An arginine on one strand of the target marked the site, offering a positive tip for polar partners and a long stem for nonpolar ones. Beside it lay hydrophobic and aromatic side chains, flanked by lysines. The target was a DUF4258 domain-containing protein from a Methanosarcinales archaeon, possibly a single domain of it, and the binder was a nanobody.

Target sequence: MKNPHIKGMESDVIVTLKDPDFIRQSRIDMNVYLFYREIEYNNKNYHMCVVTSKIKRFIITAYITDRIKEGVQIWKK

Starting nanobody: QVQLQESGGGLVQPGGSLRLSCAASGTSSSTVIMGWYRQAPGKERELVASIIGSPVTDYAESVEGRFTISRDNVKNTLYLQMNSLKPEDTAMYYCRDLLTGSWGQGTQVTVSS

Predicted complex (target, then binder):
Amino acid sequence: MKNPHIKGMESDVIVTLKDPDFIRQSRIDMNVYLFYREIEYNNKNYHMCVVTSKIKRFIITAYITDRIKEGVQIWKK
Amino acid sequence: QVQLQESGGGLVQPGGSLRLSCAASGTSSSTVIMGWYRQAPGKERELVASIIGSPVTDYAESVEGRFTISRDNVKNTLYLQMNSLKPEDTAMYYCRDLLTGSWGQGTQVTVSS
């Protein structure tokens, strides 16, 4: 995985998949699921978003964001 | 590297149930996307069920409604609950860590009257 926005944050990606705060299904691609977990970064609260493909069964990308994309919320802790 | 060990296979009559377990040891980073595969004699290995995290699951059509994949993050263990077993479910069952590509050694399930 070579995404410069998540370099050094691989454990946060894993925790986000194992213990998300909520999950949204993409309206554009129904096989795409966005796992969100609140994280603290530089003393501010953001979310880690891990984007996955159900049918391809892998991580598409991951990033830190202050915005939650629109989608169908399918699960909440 | 992750090491995967399946258990819970055996001989069961049609209509019976089994629960397979897959214990993972090694780094926790290697068990977030997991799958169960099976290989019947003379056939290719096929995906039966997959899980991303805990709630995002997918199943082969032939087992949907009868099999349930789940995980226990505390025990670092993947499960396959198999209900309403049929003779065509007879196969060697393998768990797989889909991020690393690692396979377990397999556990035999035989459904026979």

All structures and binding effects here were computed, and only experiments could confirm them. Numbering runs sequentially along each chain, without an antibody scheme.

At the start, that arginine, the target's R57, lay against binder residues I33, L47, S50 and L98 and formed a salt bridge with binder D58. In CDR1, V32 rested on the target's helical I14, L17 and K18, while CDR2 covered strand residues including Y33 and F35. Every edit was made to the binder, and each variant was compared with its parent, the best design up to then.

The first variant, S50D with I52W, had lower predicted affinity. In CDR2, S50 had lain against target R57, and I52 against target F35 and T52. Aspartate might seem a natural partner for arginine, but tryptophan needs much more room than isoleucine, and the pair gave no reliable pose in which to judge either.

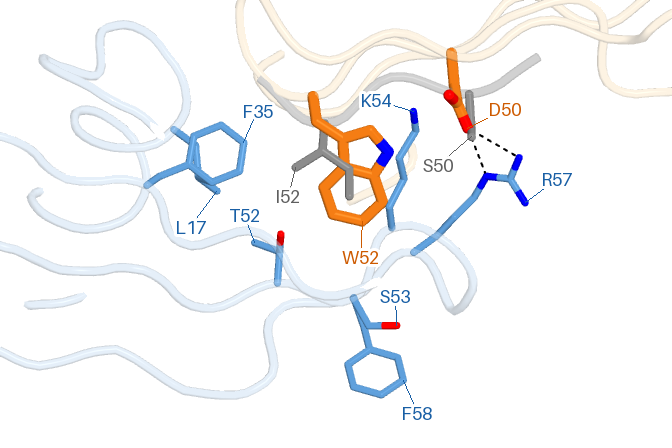
Binder edits I52W and S50D near target F35, T52 and R57, with old side chains gray, new ones orange and target residues blue. These views use one predicted model apiece and draw its polar contacts as dashes; only those that persist from model to model count as bonds in the text.

S29G with S50N was predicted to destabilize the complex. S29 in CDR1 had made no consistent contact, so suspicion fell on the larger asparagine beside target R57. However, glycine can loosen a loop, and the binder's placement was too uncertain to separate these effects.

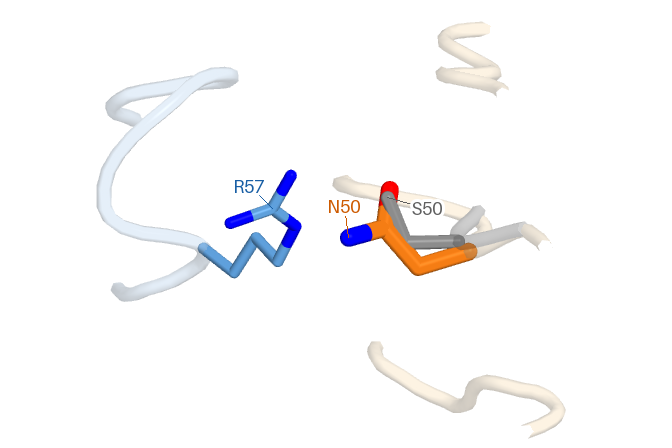
Binder S50N beside target R57, laid onto the parent's pose.

S54P with V56I, both in CDR2, brought a predicted gain. S54 had only grazed target L17 and K18, whereas proline settled against target P20. I56 kept valine's contacts with target Y33, F35 and K54 and also reached I23. An extra carbon may have filled this largely nonpolar patch better, and proline may have stiffened the loop. Both edits were carried forward.

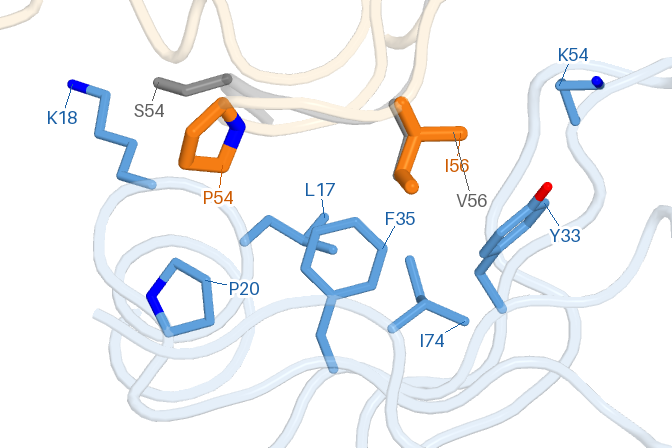
Binder V56I and S54P among target P20, Y33, F35 and K54.

With V32Y and L98E, predicted affinity fell sharply. Tyrosine kept only K18 of valine's three partners on the target helix. Glutamate in CDR3 formed a salt bridge with target R57, and binder Y37 gained a hydrogen bond to it, but the parent's S50 hydrogen bond and D58 salt bridge to that arginine disappeared. The new polar contacts had merely replaced old ones.

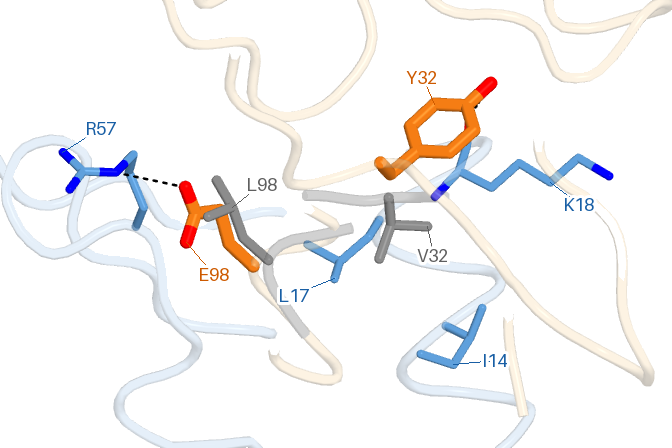
Binder V32Y and L98E with target I14, L17, K18 and R57.

G53S with P54M was far inferior by the score, and no dependable pose emerged. G53 had sat just within reach of target L17 and F35, and P54 against target P20. Glycine and proline have unusual backbone preferences, so replacing both may have disrupted the CDR2 turn.

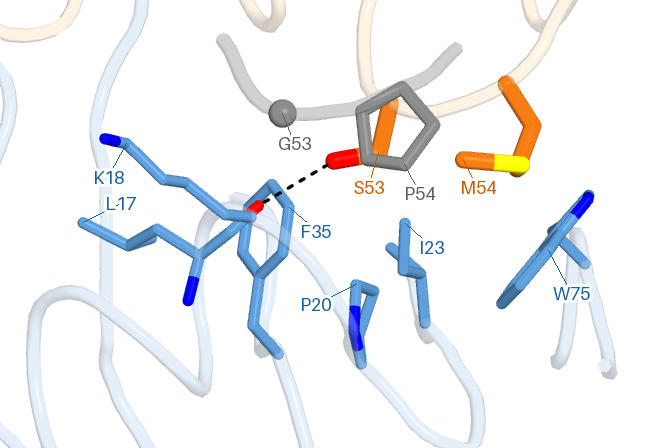
Binder G53S and P54M near target L17, P20 and F35.

I56M with T57W produced a large predicted loss. The edits traded the branched isoleucine on target I23, Y33, F35 and K54 for a flexible chain, and put a bulky ring where threonine had only brushed target K54. The pose became uncertain, so the cause stayed unclear.

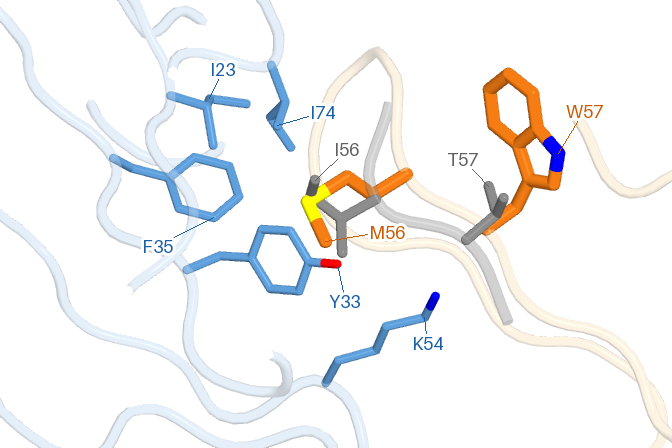
Binder I56M and T57W near target I23, Y33, F35 and K54.

Predicted affinity was much lower for V32I with I52K, which could not be placed with confidence. V32I added just one carbon against the target helix, whereas I52K put a charge where isoleucine had met target F35 and T52. Burying lysine near an already positive surface was a plausible, though unisolated, cost.

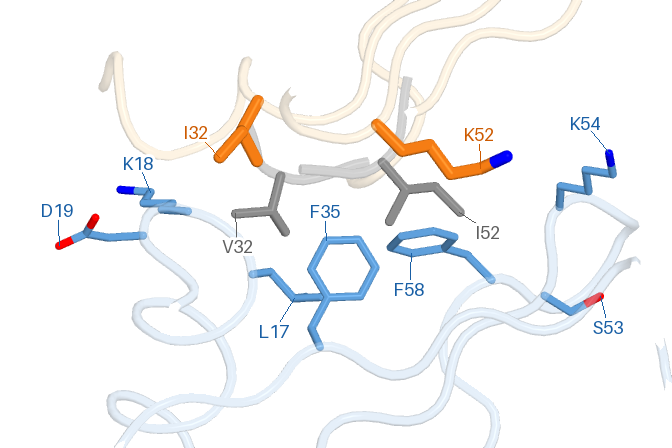
Binder I52K and V32I near target L17, K18, F35 and K54.

T31S with I56Y was predicted to destabilize the complex strongly and left the binding geometry unresolved. T31 in CDR1 had scarcely met target K18, while I56 had been well surrounded. Tyrosine may have been too large for the space beside target Y33 and F35.

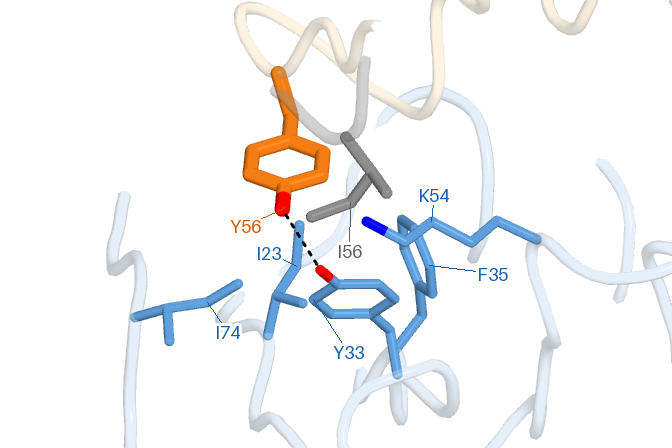
Binder I56Y among target I23, Y33, F35 and K54.

Predicted affinity rose with S28T and L98F. S28 in CDR1 had lacked a stable contact, but T28 made a backbone hydrogen bond to target K18. F98 lay against target R57 as leucine had, and an aromatic face can suit arginine's flat, charged end. Either edit could have supplied the gain, and both entered the new parent.

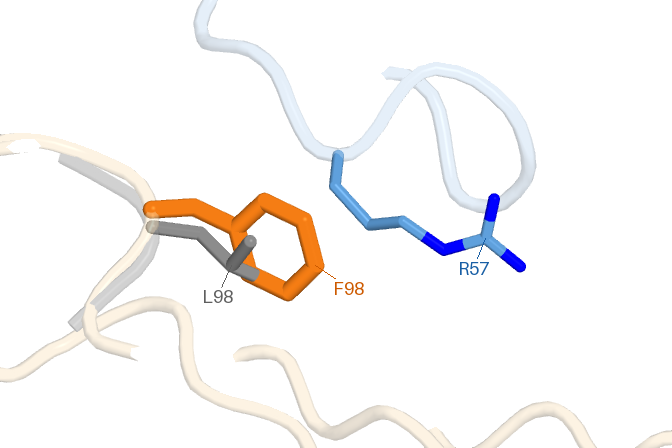
Binder L98F beside target R57.

For I33Y with I52M, the predicted loss was large. Tyrosine in CDR1 kept target F58 but exchanged R57 for K54, and methionine left target F35 and T52 for Y33, K54 and F58. New contacts appeared elsewhere, but binder T28, V32 and L47 lost theirs with target K18, I14 and R57, respectively. The longer side chains apparently shifted the binder into a poorer fit.

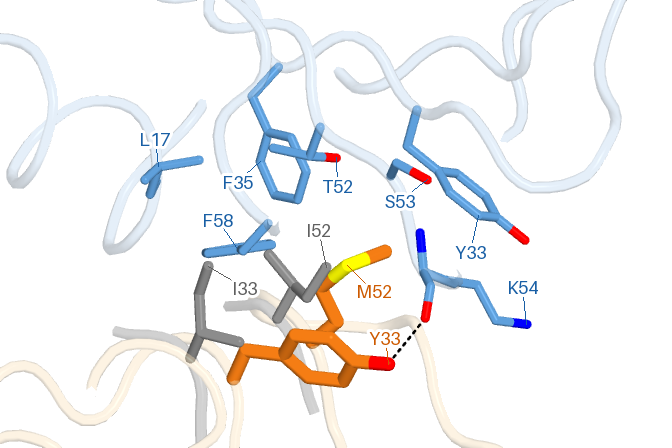
Binder I52M and I33Y among target Y33, F35, T52, K54 and F58.

P54L with D58N left predicted affinity far lower. P54 only skimmed target L17 and K18 in this parent, and leucine found no lasting partner. Asparagine still lay against target K54 but, being neutral, could not keep the salt bridge to R57. Binder I33 also slipped from target R57 toward I59, and contacts with the helix were lost, suggesting that the charge pair had helped position the binder.

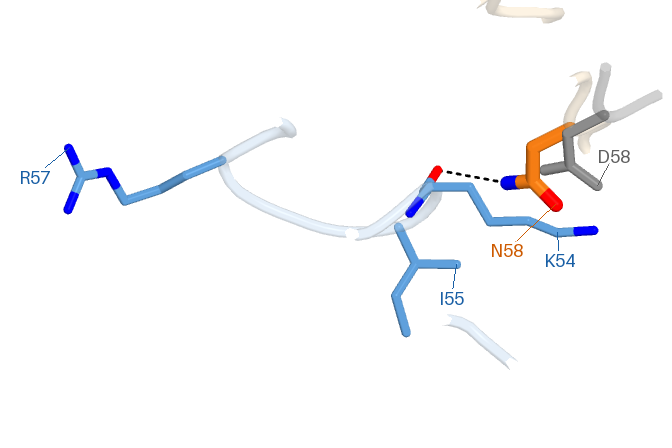
Binder D58N near target K54, I55 and R57.

The variant carrying T57F and F98M was much inferior by the score. F57 made as little contact with target K54 as threonine had, and methionine stayed on target R57 without an aromatic face. Binder D58 gained a salt bridge to target K54, but binder N73 lost a hydrogen bond to the backbone of target K18, and binder L99 left target I59. Losing the ring at 98 may have contributed.

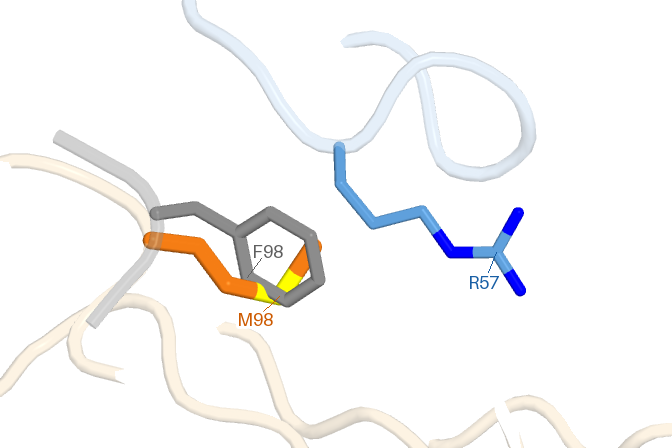
Binder F98M beside target R57.

When T31S was paired with D58V, predicted affinity dropped steeply and no trustworthy pose remained. Valine could not supply aspartate's salt bridge to target R57, the likelier explanation. Still, the mild-looking T31S had now appeared in two losing variants and could not be assumed harmless.

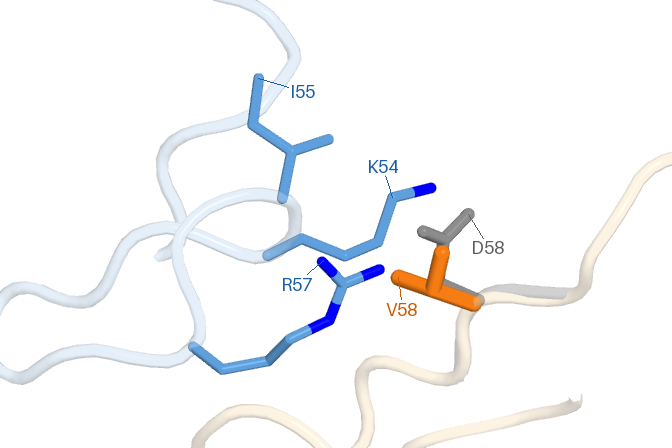
Binder D58V near target K54 and R57, laid onto the parent's pose.

S50T with T57I gave a predicted loss. Threonine still touched target R57 but lacked serine's hydrogen bond, perhaps because its methyl group turned the hydroxyl away. I57 remained marginal to target K54, and binder T28 lost its bond to target K18.

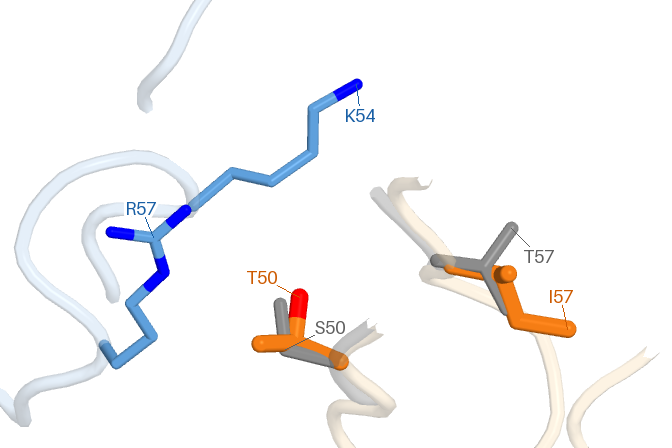
Binder S50T and T57I with target K54 and R57.

I56V with F98L restored two starting residues, and predicted affinity fell a long way. The edits shortened the side chain that had reached target I23 and removed the ring on target R57, leaving no convincing pose. This supported keeping I56 and F98 together without showing which mattered more.

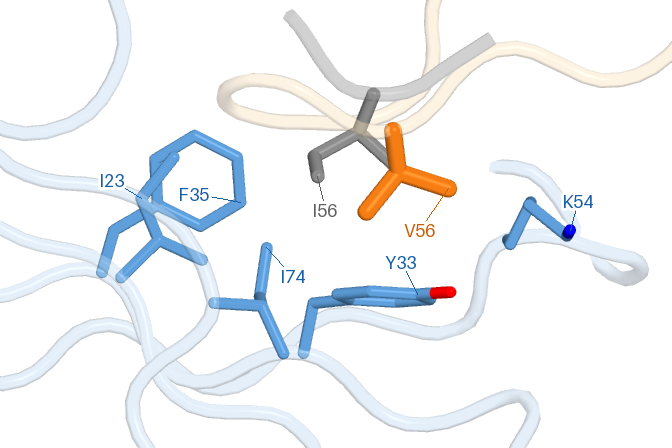
Binder I56V among target I23, Y33, F35 and K54, laid onto the parent's pose.

S29D with P55V was predicted to stabilize the complex greatly. Like serine, D29 only grazed target I14 and K18. V55 kept proline's contact with target W75 but lost I23, while neighboring binder P54 came to rest on target P20 and W75. Removing one of two consecutive prolines may have let CDR2 settle, and aspartate may have suited the nearby lysine, though the contacts hardly explained so large a gain. Both edits were kept.

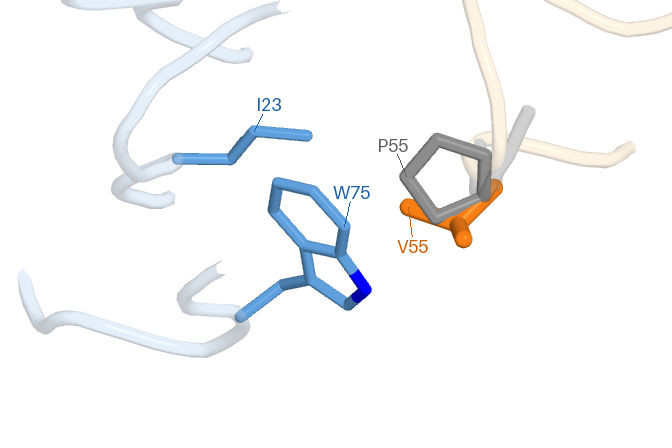
Binder P55V near target I23 and W75.

With V32A and S50G, predicted affinity was far lower. Alanine retained target L17 and K18 but no longer reached I14, and glycine gave up both packing and the hydrogen bond with target R57. A new hydrogen bond from binder T31 to target K18 evidently did not compensate.

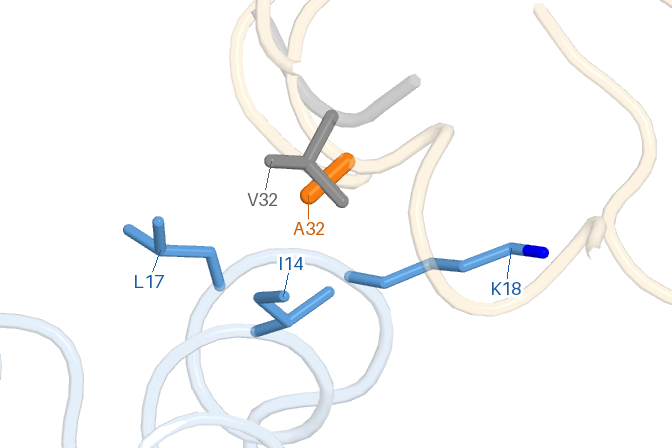
Binder V32A against target I14, L17 and K18.

The best design overall carried S28T, S29D, S54P, P55V, V56I and L98F. It was far superior to the start by the score, and its interface was confidently modelled.

Final nanobody: QVQLQESGGGLVQPGGSLRLSCAASGTTDSTVIMGWYRQAPGKERELVASIIGPVITDYAESVEGRFTISRDNVKNTLYLQMNSLKPEDTAMYYCRDFLTGSWGQGTQVTVSS

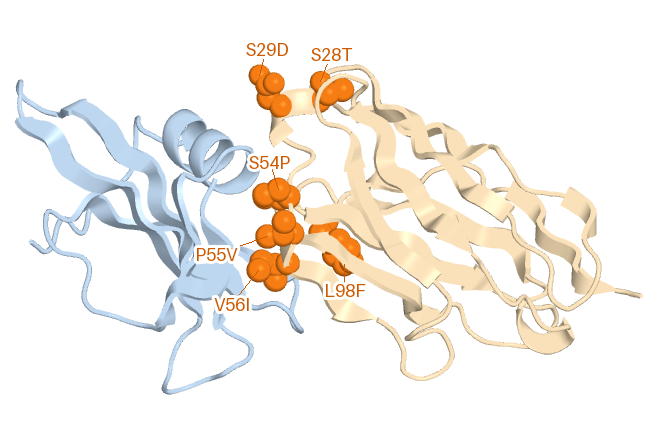
The whole final complex, target pale blue and binder pale orange, with side chains that differ from the start as orange spheres.

Because edits came in pairs, the preferences at single positions remained inferences. Around target R57, the predictions favored a small hydrogen-bonding serine at binder position 50, an acid at 58 and an aromatic ring at 98, supported by I33 and L47. On the nonpolar patches they favored branched side chains of closely matched size: V32 on the target helix, I52 on target F35 and T52, and I56 on target I23, Y33 and F35. Near target P20 and W75 they favored binder P54 and V55, following G53, and in CDR1 they accommodated T28 and D29. They disfavored variants that resized those branched residues, put a positive charge at binder 52, added bulk at binder 57, or disturbed the serine and aspartate holding the target's arginine.